# Recognizing a bacterial methionine sulfoxide reductase with a helical minibinder

A protein surface that mixes exposed aromatic rings, charged side chains and open loop backbone poses a problem of sorting. A partner must cover the nonpolar patches while compensating the polar groups for the water they lose. Bacterial peptide-methionine (R)-S-oxide reductase presents such a surface, here to an 83-residue minibinder of three helices.

Target sequence: MKLTRRLLLAGAGFGIMSVRFGLPSTPVMAATGTFPVSHTKEEWQKILTADQYAVLREEGTERPFTSELLHEERKGNFSCAGCDQDAFASTTKFDSGTGWPSFWQPIEKSVIETEDTSFGTVRTAVSCSRCGGHLGHVFNDGPQPTGLRYCMNGVAMKFHSEAA

Starting binder sequence: DKELERLQKRMREVSKEYDRTGDLAKWIEDMLKPVGEARQHFKKRAEKAKREGDKKELDFAKRRKKAFQNDMEMVAIEYGKLL

Here is the predicted structure of the unmutated complex.
């Protein structure tokens, strides 16, 4: 398939100022400011796999049904893959019927929520409070007791079993 | 729910095809169909639950319909930005 090359050349006089697949020339970062865990871009690329980096540091979203954590049902915690801060307890995990791991409540103070009003809709991005890494989005279509669905990228997290 | 399982299988197949081709625009187009059908499936379940006075099923189906509506927007927005 050769379509991506055509997108690059369509920049009439803009040149190839960005090769990021139709993204704006100045990407918006999920969270700004200083965080307790901080690394350079090069250090993050050494620590993270390419897929982890694309989500945690570049605000990507993994494709649905690709996460090994989608059906993880053991007791334990789901932590940020970038800094290992616990973000969700297994007791809040539920089957949304969708293709992403879902939780109805984060661990207290583990995440930052930022509004995103792009594309005529209001979405809320969710980032790790310790390293600023993008984790996913939260919606109000979830179950009791919160009514919330934290729709998380499994590749942005690691699971730590309680029994192990 | 056999219909949801059928649609989820289709979503997995669409993602496997992307792994083979790398065609993001086609993946978006092909993924929106089964995700949209899942939303419609729960819309129909909600309508039936309302006619039958089944409040528990109505609440469940409305929440699932909304979830797939939000996922349609996720697919269109998050991946459309990459084109």
């Amino acid at each position: 398939m050769k379509l991506t090359r055509r997108l690059l050349l369509a920049g009439a006089g803009f040149g190839i100022m960005s090769v990021r697949f139709g993204l704006p020339s100045t990407p918006v970062m999920a969270a700004t400011g200083t965080f307790p865990v901080s690394h350079t871009k090069e250090e993050w690329q050494k620590i993270l796999t390419a897929d982890q980096y694309a989500v945690l540091r570049e605000e990507g979203t993994e494709r649905p049904f690709t996460s090994e954590l989608l059906h993880e049902e053991r007791k334990g915690n789901f932590s940020c893959a970038g800094c290992d801060q616990d973000a969700f307890a297994s007791t809040t995990k539920f089957d949304s019927g969708t293709g992403w791991p879902s939780f109805w409540q984060p661990i207290e103070k583990s995440v930052i929520e930022t509004e995103d009003t792009s594309f005529g809709t209001v979405r809320t991005a969710v980032s790790c409070s310790r390293c600023g890494g993008h984790l996913g989005h939260v919606f109000n279509d979830g179950p009791q007791p919160t009514g919330l669905r934290y729709c998380m990228n499994g590749v942005a997290m690691k699971f730590h079993s309680e029994a192990a | 729910d056999k219909e949801l399982e059928r649609l989820q299988k289709r979503m997995r197949e669409v993602s496997k095809e992307y792994d083979r081709t790398g065609d993001l625009a086609k993946w978006i187009e092909d993924m929106l169909k089964p995700v949209g059908e899942a939303r419609q499936h729960f819309k129909k379940r909600a309508e039936k639950a309302k006619r039958e006075g089944d409040k528990k099923e109505l609440d469940f189906a409305k929440r699932r319909k909304k979830a797939f509506q939000n996922d349609m927007e996720m697919v269109a927005i998050e991946y459309g930005k990459l084109l």

All structures are computed, and each verdict reflects a predicted interface rather than a measured affinity. Every step mutates the working design, the best variant so far.

At the start, helices 1 and 2 lie against the target loop bearing Arg63, Pro64 and Phe65. Helix 3 runs across target Trp100 and Phe139 and meets the charges of target Arg123, Asp141 and Arg149.

## Step 1: p.Val35Met

With p.Val35Met in helix 2, the design is expected to be a much stronger binder. Valine makes no lasting contact, whereas methionine reaches target Trp100. The longer, flexible side chain probably helps by covering nonpolar surface beyond valine's reach. The mutation is kept.

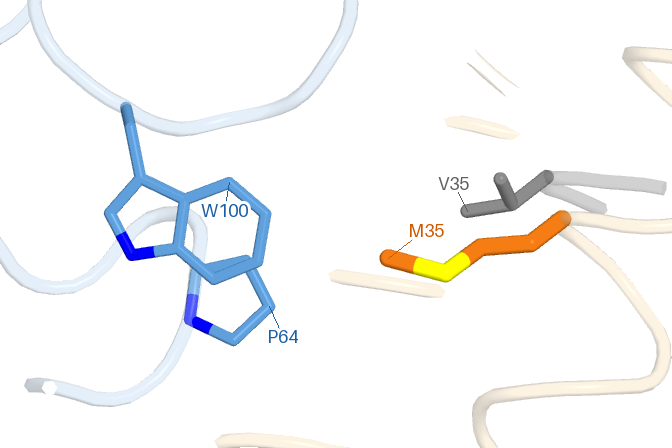
The p.Val35Met site with target Pro64 and Trp100, showing the old side chain in gray, the new one in orange and target residues in blue. Here and below, any dashes link polar atoms that lie close in one sampled model; a bond that most other predictions lack is treated as absent in the text.

## Step 2: p.Tyr79Phe

With p.Tyr79Phe in helix 3, the modelled interface improves. Tyrosine hydrogen-bonds to the backbone of target Thr61 and Glu62; phenylalanine instead rests against both and against target Arg63, suggesting that the ring seats better without its hydroxyl. The binder shifts, bonding its own Arg63 to the backbone of target Gly142 but loosening Met35 from target Trp100. Phe79 joins the working design.

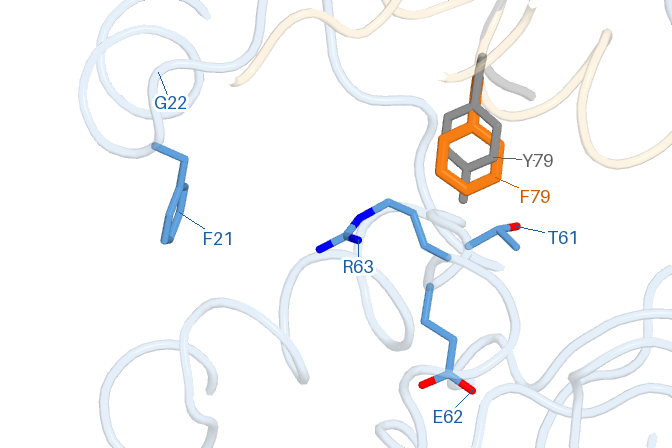
The p.Tyr79Phe site with target Thr61, Glu62 and Arg63.

## Step 3: p.Ala67Glu and p.Phe68Val

Together, p.Ala67Glu and p.Phe68Val in helix 3 give a far poorer predicted binder. Glutamate brings a negative charge beside target Asp141, and alanine's backbone hydrogen bond to target Arg149 disappears. Valine loses phenylalanine's contact with target Thr98. Repulsion, lost packing or both could be responsible, and neither mutation is kept.

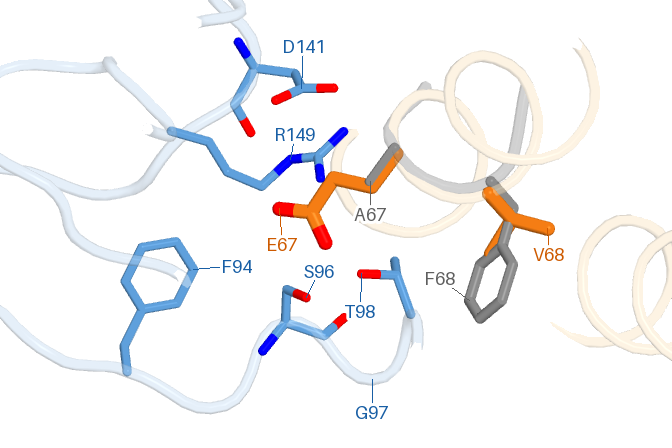
The p.Ala67Glu and p.Phe68Val sites with target Thr98, Asp141 and Arg149.

## Step 4: p.Glu78Asp

Shortening a helix 3 acid by p.Glu78Asp leaves the prediction about level. Both acids hydrogen-bond to target Thr61 and form a salt bridge with target Arg123. Aspartate also avoids the like charge of target Asp116, but shows no net benefit as nearby packing rearranges. Glu78 stays.

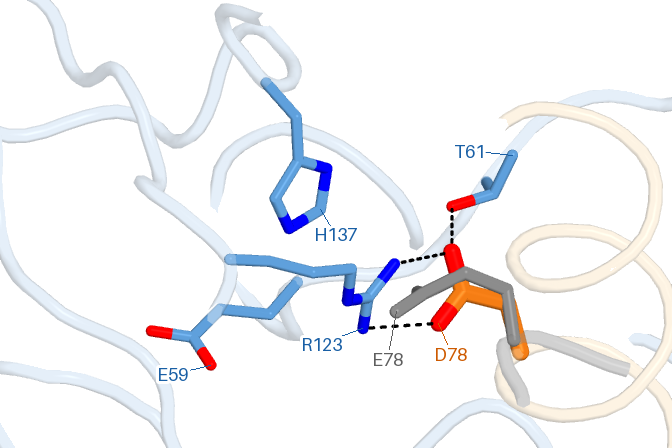
The p.Glu78Asp site with target Thr61 and Arg123.

## Step 5: p.Arg64Pro

The p.Arg64Pro variant comes out behind in the prediction and is dropped. From helix 3, arginine hydrogen-bonds to the backbone of target Asp95 and Ser96. Proline holds neither residue, and its lack of an amide hydrogen may also disturb the helix.

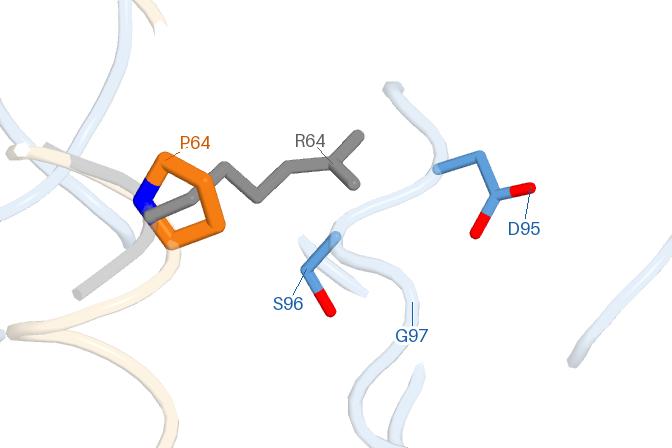
The p.Arg64Pro site with target Asp95, Ser96 and Gly97.

## Step 6: p.Lys66Leu

Introducing p.Lys66Leu in helix 3 makes little difference to the modelled interface. Leucine preserves lysine's contact with target Asp141 but not its hydrogen bond to target Asn140, which therefore seems dispensable. The working design keeps lysine.

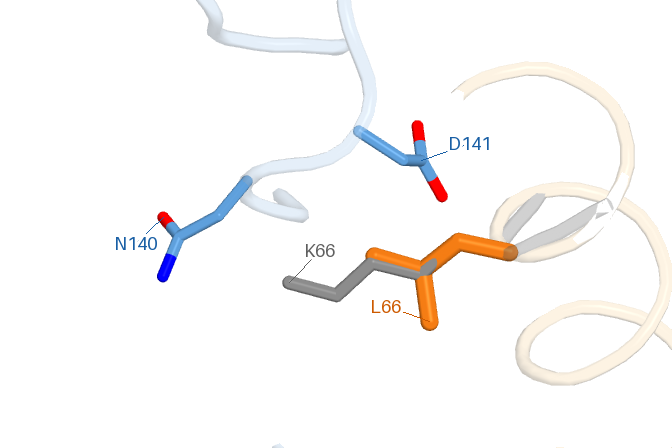
The p.Lys66Leu site with target Asn140 and Asp141.

## Step 7: p.Lys62Leu

The p.Lys62Leu variant is expected to bind about equally well and is not adopted. Neither side chain steadily engages the target from this part of helix 3.

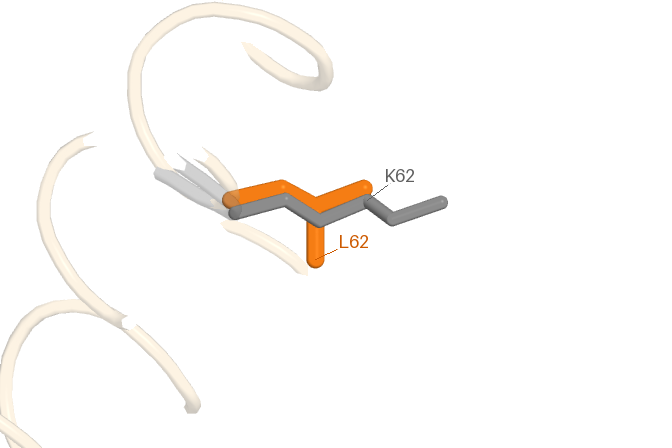
The p.Lys62Leu site, with no target residue near enough to draw.

## Step 8: p.Asp71Lys

With p.Asp71Lys in helix 3, the design is expected to be a much weaker binder. Aspartate pairs with target Arg149, hydrogen-bonds to target Thr98 and lies against target Trp100. The lysine variant cannot be placed reliably, so its contacts are unknown, but turning a salt bridge into a repulsion is a plausible cause. Asp71 remains.

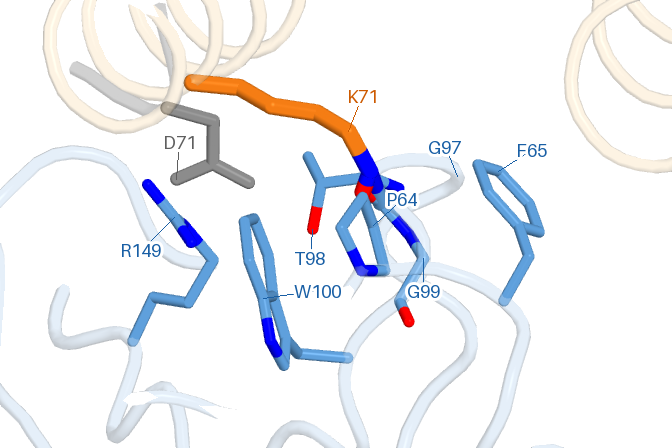
The p.Asp71Lys site with target Thr98, Trp100 and Arg149.

## Step 9: p.Met35Asp and p.Asn70Gln

When p.Met35Asp is combined with p.Asn70Gln, the modelled interface deteriorates sharply, and both are discarded. Beforehand, binder Met35 grazes target Pro64, Thr98 and Trp100, while Asn70 in helix 3 touches target Phe139 and hydrogen-bonds to target Asp141. Afterward, the binder's placement is uncertain. A charge near nonpolar rings may be costly, as may an overlong amide; this step cannot separate them.

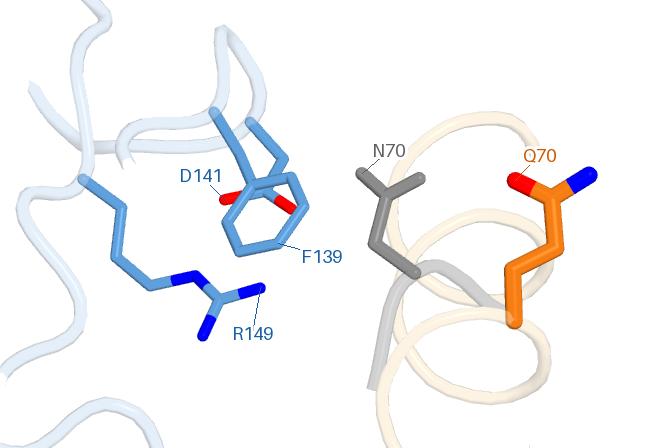
The p.Asn70Gln site with target Phe139, Asp141 and Arg149, the variant superimposed on the earlier pose.

## Step 10: p.Met35Trp

The p.Met35Trp variant roughly ties with the working design in the prediction. Tryptophan settles against target Pro64 and Trp100, which methionine only brushes, but the binder shifts and its Met74 leaves target Arg123. These effects may cancel. Met35 is retained.

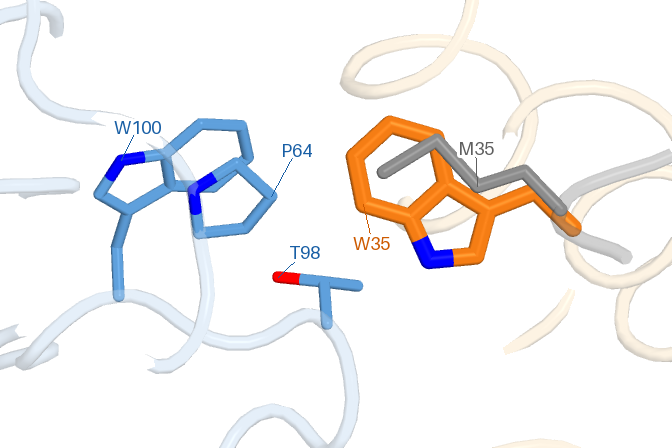
The p.Met35Trp site with target Pro64, Thr98 and Trp100.

## Step 11: p.Arg63Ala

After p.Arg63Ala in binder helix 3, predicted binding is essentially unchanged. The hydrogen bond to the backbone of target Gly142 goes, and alanine merely skims target Asp141, so that bond apparently contributes little. The mutation is set aside.

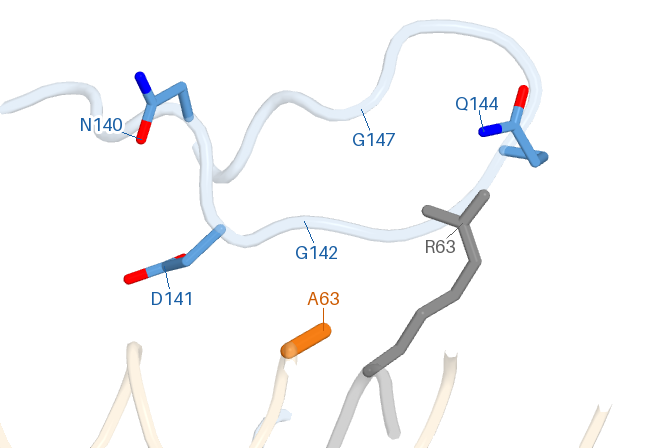
The p.Arg63Ala site with target Asp141 and Gly142.

## Step 12: p.Ser15Trp and p.Asn70Tyr

The pair p.Ser15Trp and p.Asn70Tyr comes out far behind in the prediction. In helix 1, tryptophan presses against target Arg63 and Pro64, which serine hardly reaches. Tyrosine forfeits asparagine's contacts with target Phe139 and Asp141, and the binder shifts, loosening helix 2 from target Arg63 and Pro64. Either bulky ring could cause the displacement, and neither is kept.

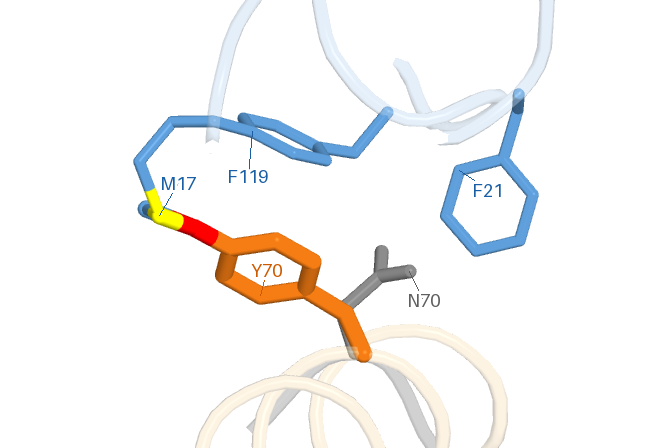
The p.Asn70Tyr site with target Met17, Phe21 and Phe119, the old binder superimposed on the new pose.

## Step 13: p.Tyr18Trp

With p.Tyr18Trp in helix 1, the modelled interface is neither better nor poorer. Both rings lie against target Arg63, so either aromatic face seems adequate beside this cation. Tyr18 stays.

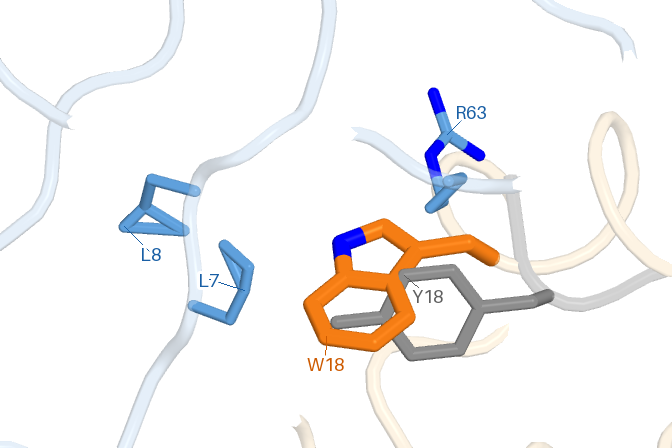
The p.Tyr18Trp site with target Leu7, Leu8 and Arg63.

## Step 14: p.Met31Gln

The helix 2 mutation p.Met31Gln yields a comparable predicted binder and is not carried forward. Glutamine maintains methionine's contact with target Pro64, suggesting that reach matters more than polarity here.

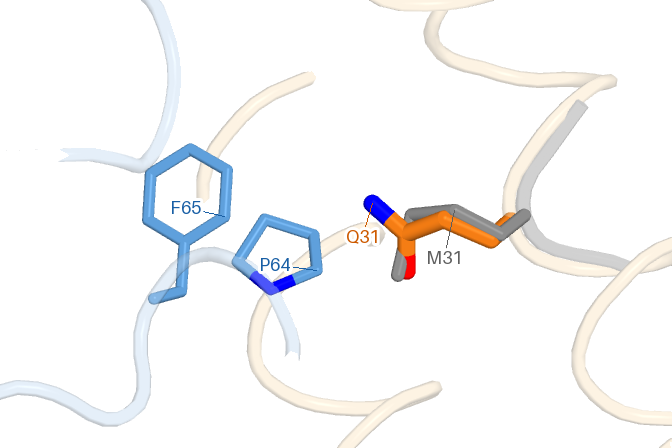
The p.Met31Gln site with target Pro64 and Phe65.

## Step 15: p.Ser15Asn and p.Glu78Asp

The pair p.Ser15Asn and p.Glu78Asp comes out ahead in the prediction. Asparagine replaces serine's glancing contact with hydrogen bonds to target Arg63 and the backbone of target Pro64. Aspartate preserves the links to target Thr61 and Arg123. Because p.Glu78Asp alone is neutral in step 4, Asn15 probably supplies the gain, although the two may cooperate. Both enter the working design.

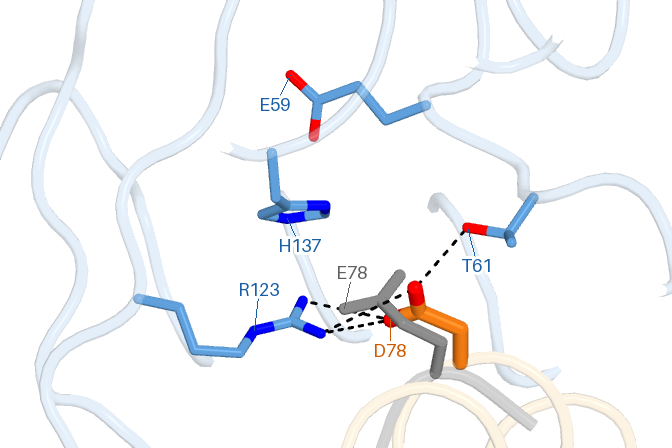
The p.Glu78Asp site with target Glu59, Thr61, Arg123 and His137.

## Step 16: p.Asn15Gln and p.Phe68Tyr

Combining p.Asn15Gln with p.Phe68Tyr gives a poorer predicted binder. Glutamine still hydrogen-bonds to target Arg63 but loses the backbone of target Pro64. Tyrosine keeps the contact with target Thr98 and adds a hydrogen bond to the backbone of target Gly97. The longer amide may fit less well, but neither mutation is tested alone. Both are dropped.

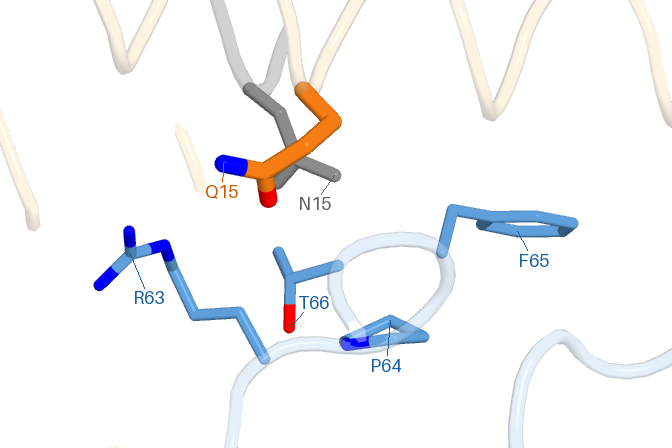
The p.Asn15Gln site with target Arg63, Pro64 and Thr66.

## Step 17: p.Arg12Lys

The prediction holds steady with p.Arg12Lys in helix 1. Lysine, like arginine, lies along target Phe65, presumably offering a similar stretch of hydrocarbon. Arg12 remains.

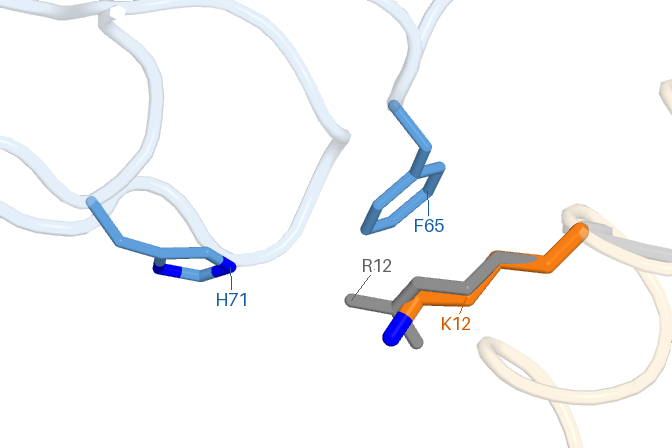
The p.Arg12Lys site with target Phe65 and His71.

## Step 18: p.Trp27Glu and p.Met74Ile

With p.Trp27Glu in helix 2 and p.Met74Ile in helix 3, the modelled interface deteriorates. Tryptophan covers target Arg63 and Pro64, whereas glutamate touches only the arginine, to which binder Asn15 also loses a hydrogen bond. Isoleucine keeps methionine's contacts with target Thr61 and Trp100 and adds target Phe139. The missing ring is a possible cause, but the paired change leaves this open. Neither is adopted.

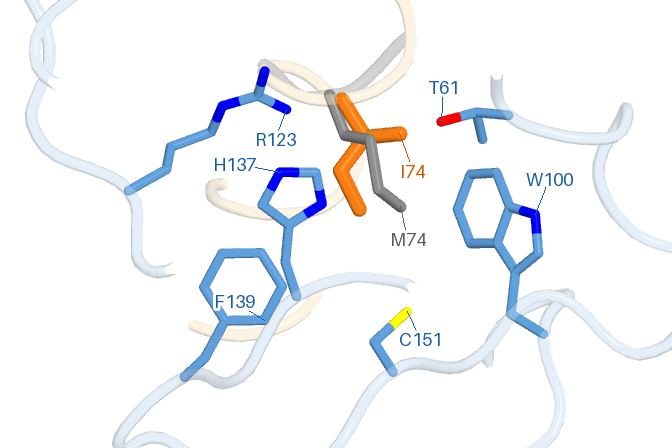
The p.Met74Ile site with target Thr61, Trp100 and Phe139.

## The resulting design

The best design overall comes from step 15 and carries p.Ser15Asn, p.Val35Met, p.Glu78Asp and p.Tyr79Phe. Its interface is modelled with confidence, and it is expected to be a much stronger binder than the start.

Final binder sequence: DKELERLQKRMREVNKEYDRTGDLAKWIEDMLKPMGEARQHFKKRAEKAKREGDKKELDFAKRRKKAFQNDMEMVAIDFGKLL

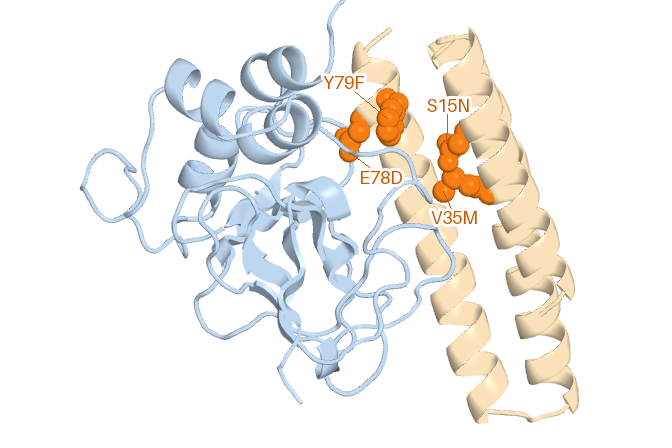
The whole final complex, with the target pale blue, the binder pale orange and side chains that differ from the start as orange spheres.

## What this target asks of a binder

Along helix 3, the predictions favor acids facing the target's arginines: aspartate at binder position 71 for Arg149, and either acid at 78 for Arg123. Around these, they favor phenylalanine over tyrosine at 79 and retain binder Arg64 for backbone hydrogen bonds. Binder Ala67, Phe68, Asn70 and Met74 are prudent to keep, though the evidence comes only from paired mutations.

On helices 1 and 2, the favored arrangement sets a short amide at 15 and aromatic rings at 18 and 27 against the target loop around Arg63. Position 35 does best with a large nonpolar side chain, methionine or tryptophan, although Met35 has no steady contact in the final model to explain this. Binder positions 12, 31, 62, 63 and 66 tolerate the replacements tried.

The predictions disfavor a positive charge at binder position 71 and proline at 64. Less certainly, they warn against acids at 27, 35 or 67 and against side chains larger than asparagine at 15 or 70.